# Substitutions in a minibinder against ribosomal protein bS16

The target is the bacterial small ribosomal subunit protein bS16.

Target sequence: MVKIRLRRMGAKKRPFYRIVVADARSPRDGRFIEEVGYYNPMGSKDVKIDSEKAKKWLSTGAQPTEVVKSLFKKNGIME

Starting binder sequence: DEEEEAMKKLEEILKKLSPEELKAFEKFEDDGIEKEDIIFFLENPEAFENMMSILAGNKGAKKRRKVLKKIYKLFNQ

Predicted starting complex, target first:
């Protein structure tokens, strides 16, 4: 099963997340298939999503987690 | 130290949650958000409000949004 989820990349006191496509069985901080964006809860530009990549993976049946789904809805990727 | 104290405080709050609330909180791990990240949101109102705004637009995240708000209030009282 392929999921779209957050992957932590920032420093301990400054979380910054990649939005990644990964196999559901992969460790959350492990290998991933493709990065489709980022989420920075402290930044003025908090979200950036590559719309073409995100929509392509959704069309293949990749399942976004609920926080990623919320990001996608807020950013026009999903309804 | 300070990080250990914050983790203990969070874990005490989690013990006060109903089974349904705890299940909703535990689903943050599916999102890739760990307890250390939750503590960051609890200690930083700007990041907390950003996450709350994001979750507000998704009906499927309603329970997650509610439990995070409850934890935030208990953590900062």
């Amino acid at each position: 099963m392929v999921k779209i989820r957050l992957r932590r990349m920032g420093a301990k006191k400054r979380p910054f997340y990649r939005i990644v496509v990964a196999d559901a069985r992969s460790p959350r901080d492990g290998r991933f298939i493709e990065e489709v964006g980022y989420y920075n809860p402290m930044g003025s530009k908090d979200v950036k999503i590559d719309s073409e990549k995100a929509k392509k993976w959704l069309s293949t049946g990749a399942q976004p987690t609920e926080v990623v789904k919320s990001l996608f809805k807020k950013n026009g990727i999903m309804e | 130290d300070e990080e250990e104290e914050a983790m203990k405080k969070l874990e005490e709050i989690l013990k006060k949650l109903s089974p349904e609330e705890l299940k909703a909180f535990e689903k943050f791990e599916d999102d890739g958000i760990e307890k250390e990240d939750i503590i960051f949101f609890l200690e930083n109102p700007e990041a907390f409000e950003n996450m709350m705004s994001i979750l507000a637009g998704n009906k499927g995240a309603k329970k997650r949004r509610k439990v995070l708000k409850k934890i935030y209030k208990l953590f900062n009282q």

All structures and binding outcomes described here are computed predictions, not measurements.

## 1. G32L, E46R, L55K and R64E

This mutant ranks worse than the starting design, which remains the parent sequence. Binder L32 rests against target L6 and Y17, and binder R46 hydrogen-bonds to the backbone of target M42. However, E64 places a negative charge beside target E66, and binder D31 and N58 lose hydrogen bonds. Repulsion may contribute, but no single substitution can be blamed.

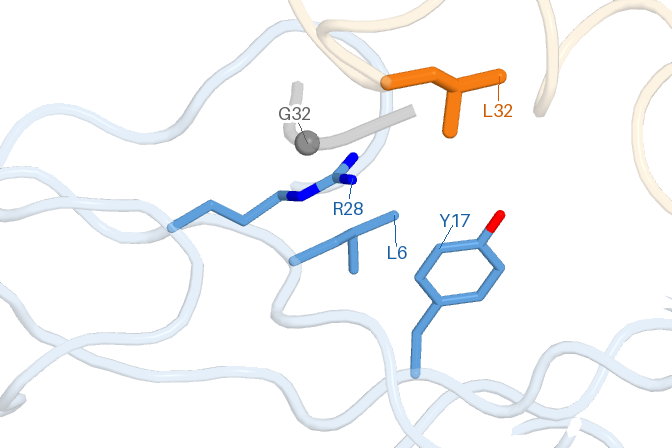
G32L with target L6, Y17 and R28, showing the old side chain in gray, the new one in orange and the target residues in blue. Here and below, any dashes link polar atoms that lie close in one sampled model; some don't hold up in repeat predictions, and the text doesn't count them.

## 2. E46D

Computed binding is essentially unchanged by E46D, and the parent sequence stays. Binder E46 only grazes target P41 and M42, and the shorter aspartate has no stable contact, so there is apparently little to lose.

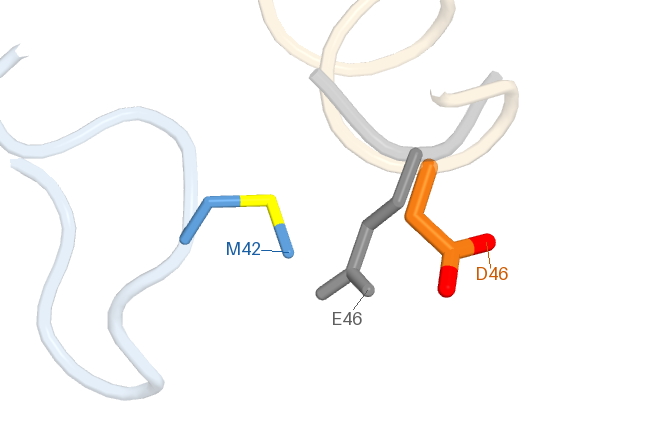
E46D beside target M42.

## 3. F40V

The F40V mutant is predicted to bind more tightly and becomes the parent sequence. In binder helix 3, valine meets the same target residues as phenylalanine: K13, P15 and M42. Binder E46 gains a salt bridge to target K45, while binder N50 trades contacts with target Y39 and D46 for K45. The smaller hydrophobic side chain may let this region settle more favorably.

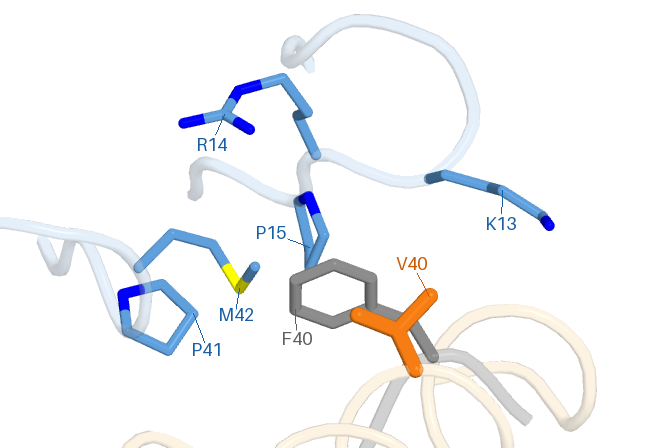
F40V with target K13, R14, P15, P41 and M42.

## 4. K15A

K15A ranks about level with the parent sequence and is not kept. Neither lysine nor alanine at this position in binder helix 1 makes lasting contact with the target.

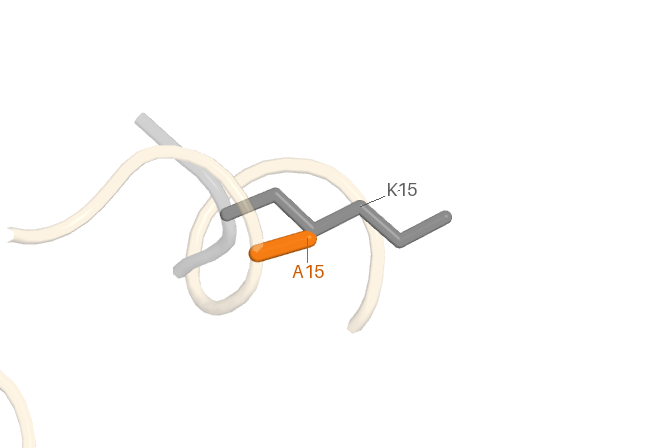
K15A, with no target residue near enough to be drawn.

## 5. D31A

With D31A, computed binding goes down sharply, and the substitution is rejected. In binder helix 2, D31 hydrogen-bonds to target T65 and the backbone of target E66 and V67. Alanine keeps the backbone pairing with target L6 and still touches V67, but its methyl group cannot accept hydrogen bonds. Losing those bonds appears costly in this parent sequence.

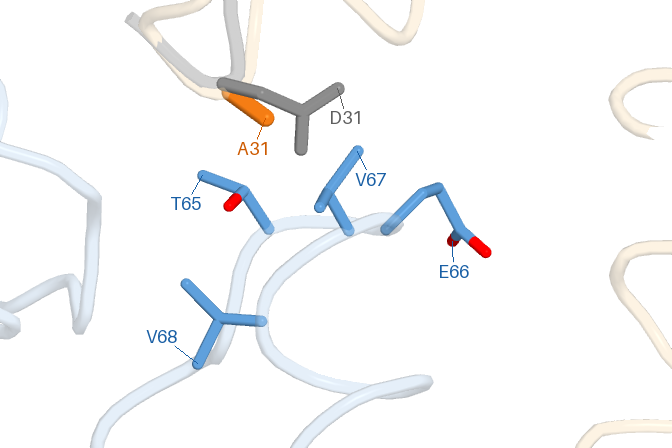
D31A with target T65, E66, V67 and V68.

## 6. N58D

N58D makes no clear difference to predicted binding and is not carried forward. This binder loop residue gives up its hydrogen bonds to target E66, keeps the bond to S70 and forms a salt bridge with K73. Gains and losses here and elsewhere may roughly cancel.

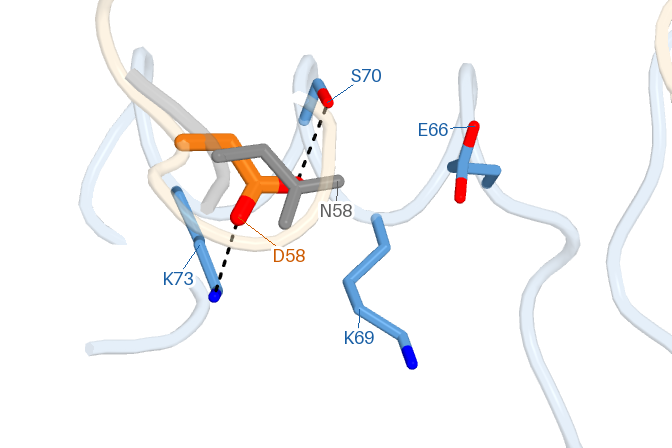
N58D with target E66, K69, S70 and K73.

## 7. R64Q

The R64Q mutant ranks better and is the new parent sequence. Arginine in binder helix 5 lies against target E66, whereas glutamine only brushes E66 and V67. Binder K27 now forms a salt bridge with target E66, and binder L55 and N58 gain contact with target V67 and K69, respectively. The benefit may be indirect, with a smaller, neutral side chain leaving room for these interactions.

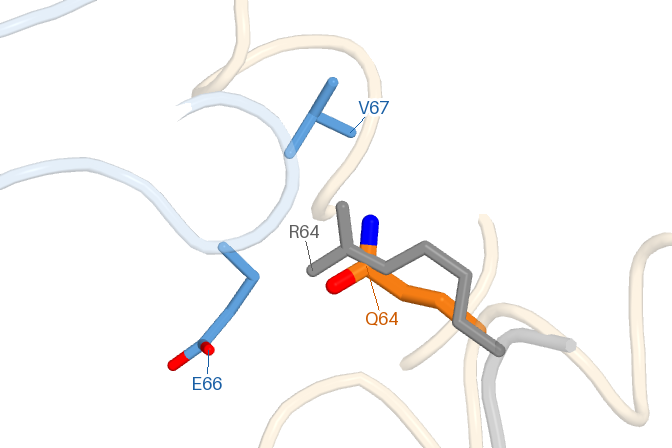
R64Q beside target E66 and V67.

## 8. I33M

I33M is predicted to bind more weakly, so isoleucine stays. Both side chains reach from a binder loop to target L6 and Y17, but methionine misses V67. The salt bridge from binder E3 to target K13 also disappears. Branched isoleucine may fit this hydrophobic patch better than a long, flexible chain.

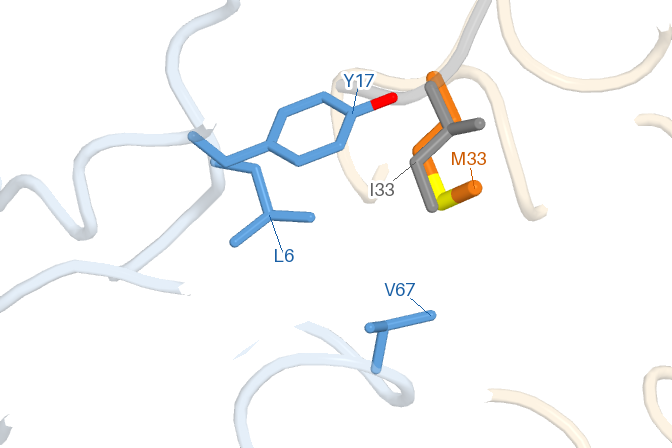
I33M with target L6, Y17 and V67.

## 9. E3N, E29K, N50F and M51V

Together these substitutions lower computed binding, and none is kept. Binder F50 spreads over target Y39, P41 and K45, but lacks the hydrogen bond that asparagine makes to Y39. Binder V51 scarcely reaches the target, and binder N3 offers a hydrogen bond in place of salt bridges to target K12 and K13. Binder K29 adds contact with target R28, although both are positively charged. The individual effects cannot be separated.

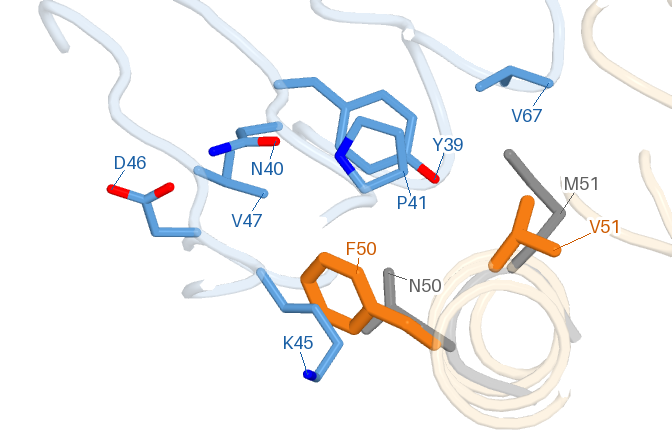
N50F and M51V with target Y39, N40, P41, K45, D46, V47 and V67.

## 10. E29P, D37M, E46D and A61Y

This mutant ranks far worse, leaving the parent sequence in place. Binder M37 cannot reproduce the aspartate's salt bridge to target R8 or its hydrogen bond to Y17, and binder D46 loses the salt bridge to target K45. Binder Y61 gains contact with target E66 and V67, while binder K27, F28 and D31 lose interactions. Proline may also strain helix 2. Any of these changes could contribute.

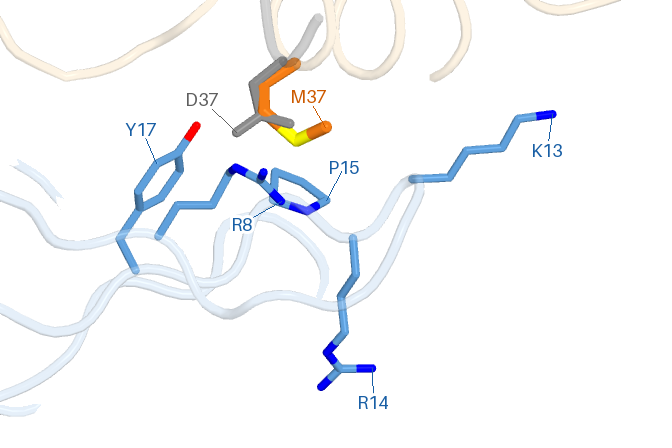
D37M with target R8, K13, R14, P15 and Y17.

## 11. E3F

Computed binding goes down with E3F, which is discarded. Glutamate in binder helix 1 forms salt bridges with target K12 and K13, whereas phenylalanine merely leans on K13. These lysines seem to favor an opposite charge over a nonpolar ring.

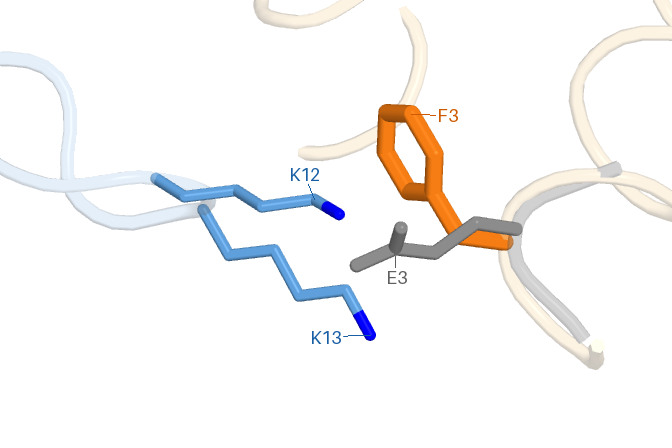
E3F beside target K12 and K13.

## 12. D31A, E46G, M51L and G57A

The combined mutant is predicted to bind more tightly, and all its substitutions enter the parent sequence. Binder A31 again loses the side-chain hydrogen bonds and keeps the backbone pairing with target L6, but now lies against T65 as well as V67. In binder helix 4, A57 meets target K74, and neighboring binder N58 gains a hydrogen bond to target K73. Binder G46 and L51 make less contact than the residues they replace.

Because D31A alone ranks far worse in mutant 5, its effect probably depends on the surrounding sequence, which now also includes R64Q. The new contacts at target K73 and K74 may compensate, but no mutant isolates the source of the gain.

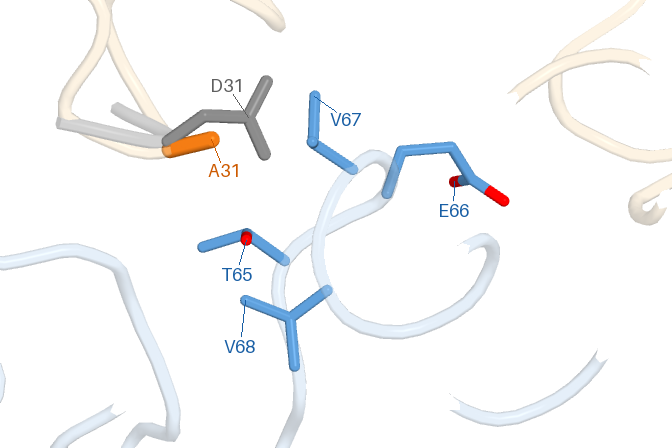
D31A with target T65, E66, V67 and V68.

## 13. F41H

F41H ranks worse and is not retained. Histidine in binder helix 3 keeps contact with target P41 and adds a hydrogen bond to Y39, but binder N50 loses its own bond to that tyrosine. The new bond may simply displace an existing one, while the more polar ring may suit the proline less well.

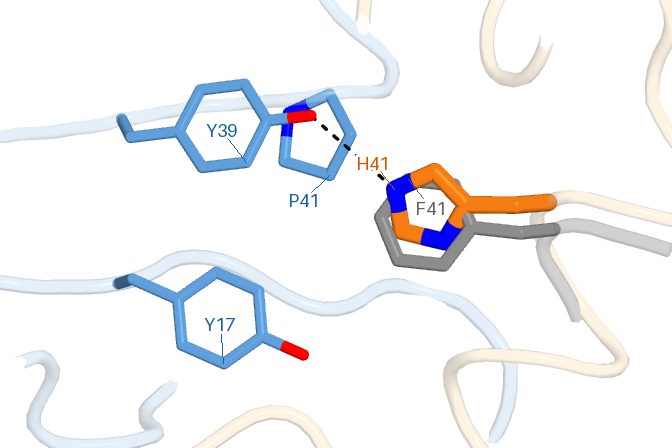
F41H with target Y17, Y39 and P41.

## 14. E29L

The E29L mutant is predicted to bind more weakly, so the parent sequence stands. E29 in binder helix 2 has a backbone hydrogen bond with target R28, which leucine only skims. An acidic side chain may help hold the arginine nearby, although no salt bridge between them is seen.

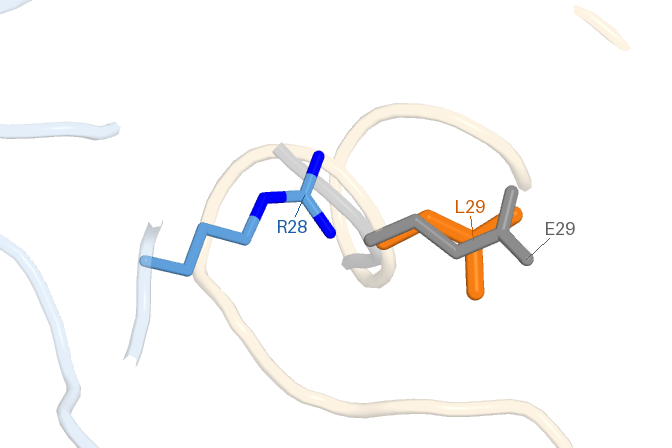
E29L beside target R28.

## 15. D37L

D37L sends computed binding down steeply and is rejected. Leucine in binder helix 3 sits against target R8, P15 and Y17, but forms neither the salt bridge to R8 nor the hydrogen bond to Y17. Filling the site appears to be a poor replacement for satisfying its polar groups, consistent with D37M in mutant 10.

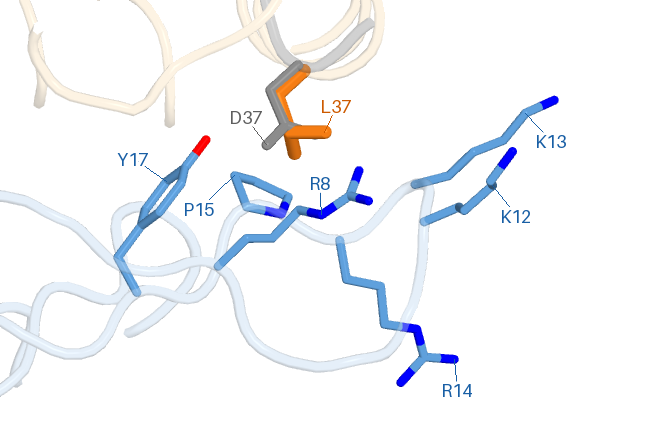
D37L with target R8, K12, K13, R14, P15 and Y17.

## 16. S53K

Predicted binding holds about steady with S53K, and serine stays. Lysine in binder helix 4 loses the hydrogen bond to target K74 and hardly touches that residue, suggesting that the bond contributes little.

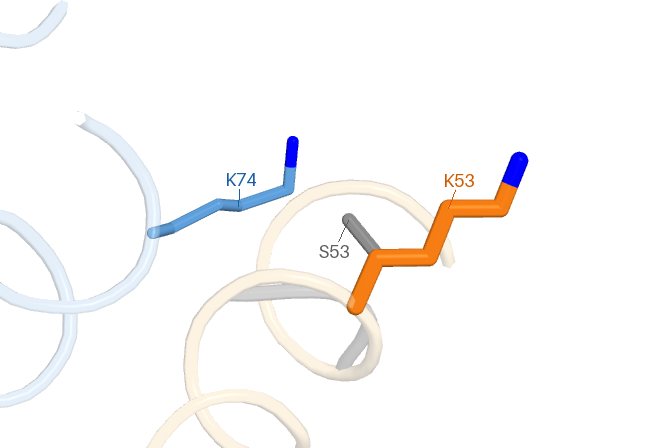
S53K beside target K74.

## 17. L55F

The L55F mutant ranks far worse and is dropped. Leucine in binder helix 4 makes only glancing contact with target V67 and S70, while phenylalanine presses against both. Meanwhile, binder F28 loses target V67, and binder K27 loses its salt bridge to target E66. The larger ring may gain its contacts by pushing binder helix 2 aside.

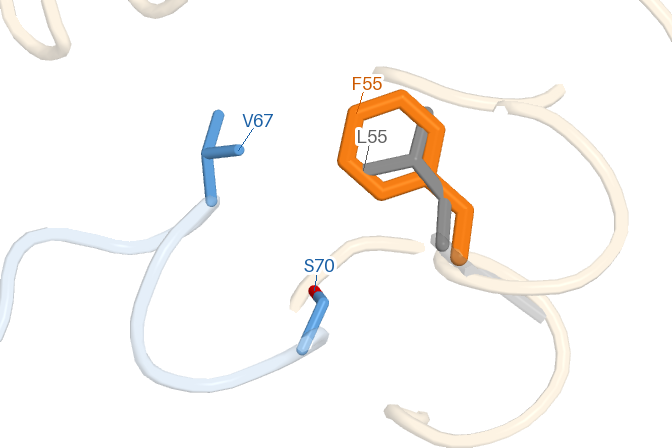
L55F with target V67 and S70.

## 18. D37E

With D37E, the binder is predicted to bind more weakly, and aspartate is retained. Glutamate preserves the salt bridge to target R8 and the hydrogen bond to Y17, but loses contact with P15. The penalty is smaller than for leucine, suggesting that the carboxylate matters most here and that side-chain length also counts.

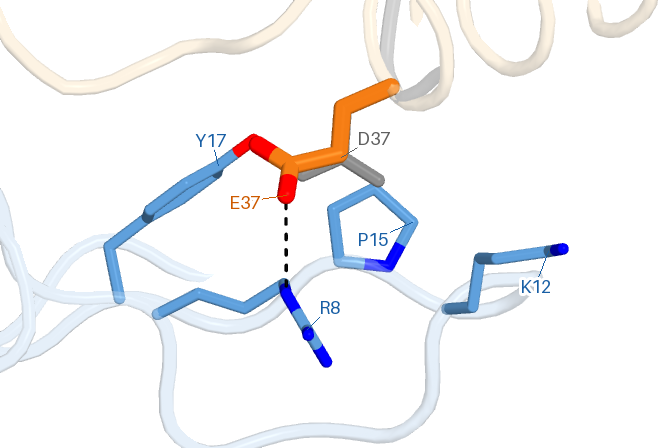
D37E with target R8, K12, P15 and Y17.

## Final design and target preferences

The best design is mutant 12, which ranks far better than the start and has a confidently predicted interface. It carries D31A, F40V, E46G, M51L, G57A and R64Q.

Final binder sequence: DEEEEAMKKLEEILKKLSPEELKAFEKFEDAGIEKEDIIVFLENPGAFENLMSILAANKGAKKQRKVLKKIYKLFNQ

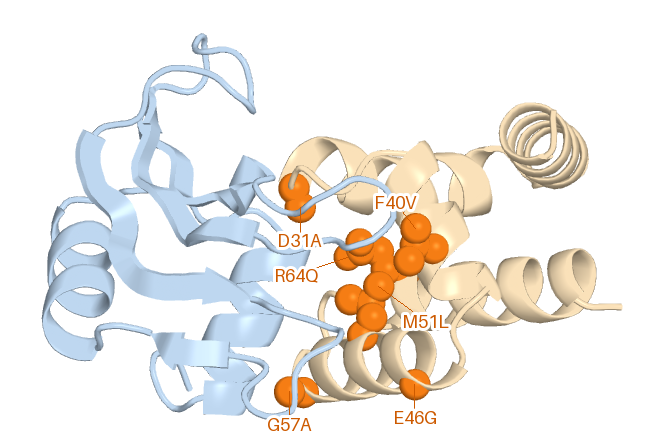
The whole final complex, with the target in pale blue, the binder in pale orange and the side chains that differ from the start as orange spheres.

The predictions favor acidic binder residues facing the target's basic side chains. The clearest case is aspartate at position 37, paired with target R8 and Y17. Glutamate is preferred at position 3, against target K12 and K13, and at position 29, near target R28.

Nonpolar contacts are favored when size and shape fit: binder I33 on target L6 and Y17, binder V40 on target P15 and M42, and binder F41 on target P41. In the final model, binder F28 also covers target V67, binder I54 meets target Y39, S70 and L71, and binder K27 pairs with target E66, although these positions are untested. Binder A31 supplies a backbone bond to target L6, and a small polar residue at binder position 58 engages target S70 and K73. Glutamine is preferred to arginine at binder position 64.

The predictions argue against hydrophobic replacements at binder positions 3, 29 and 37, methionine at 33, histidine at 41 and a bulky ring at 40 or 55. They also caution against removing the aspartate at binder position 31 in isolation, since alanine there ranks well only alongside other substitutions.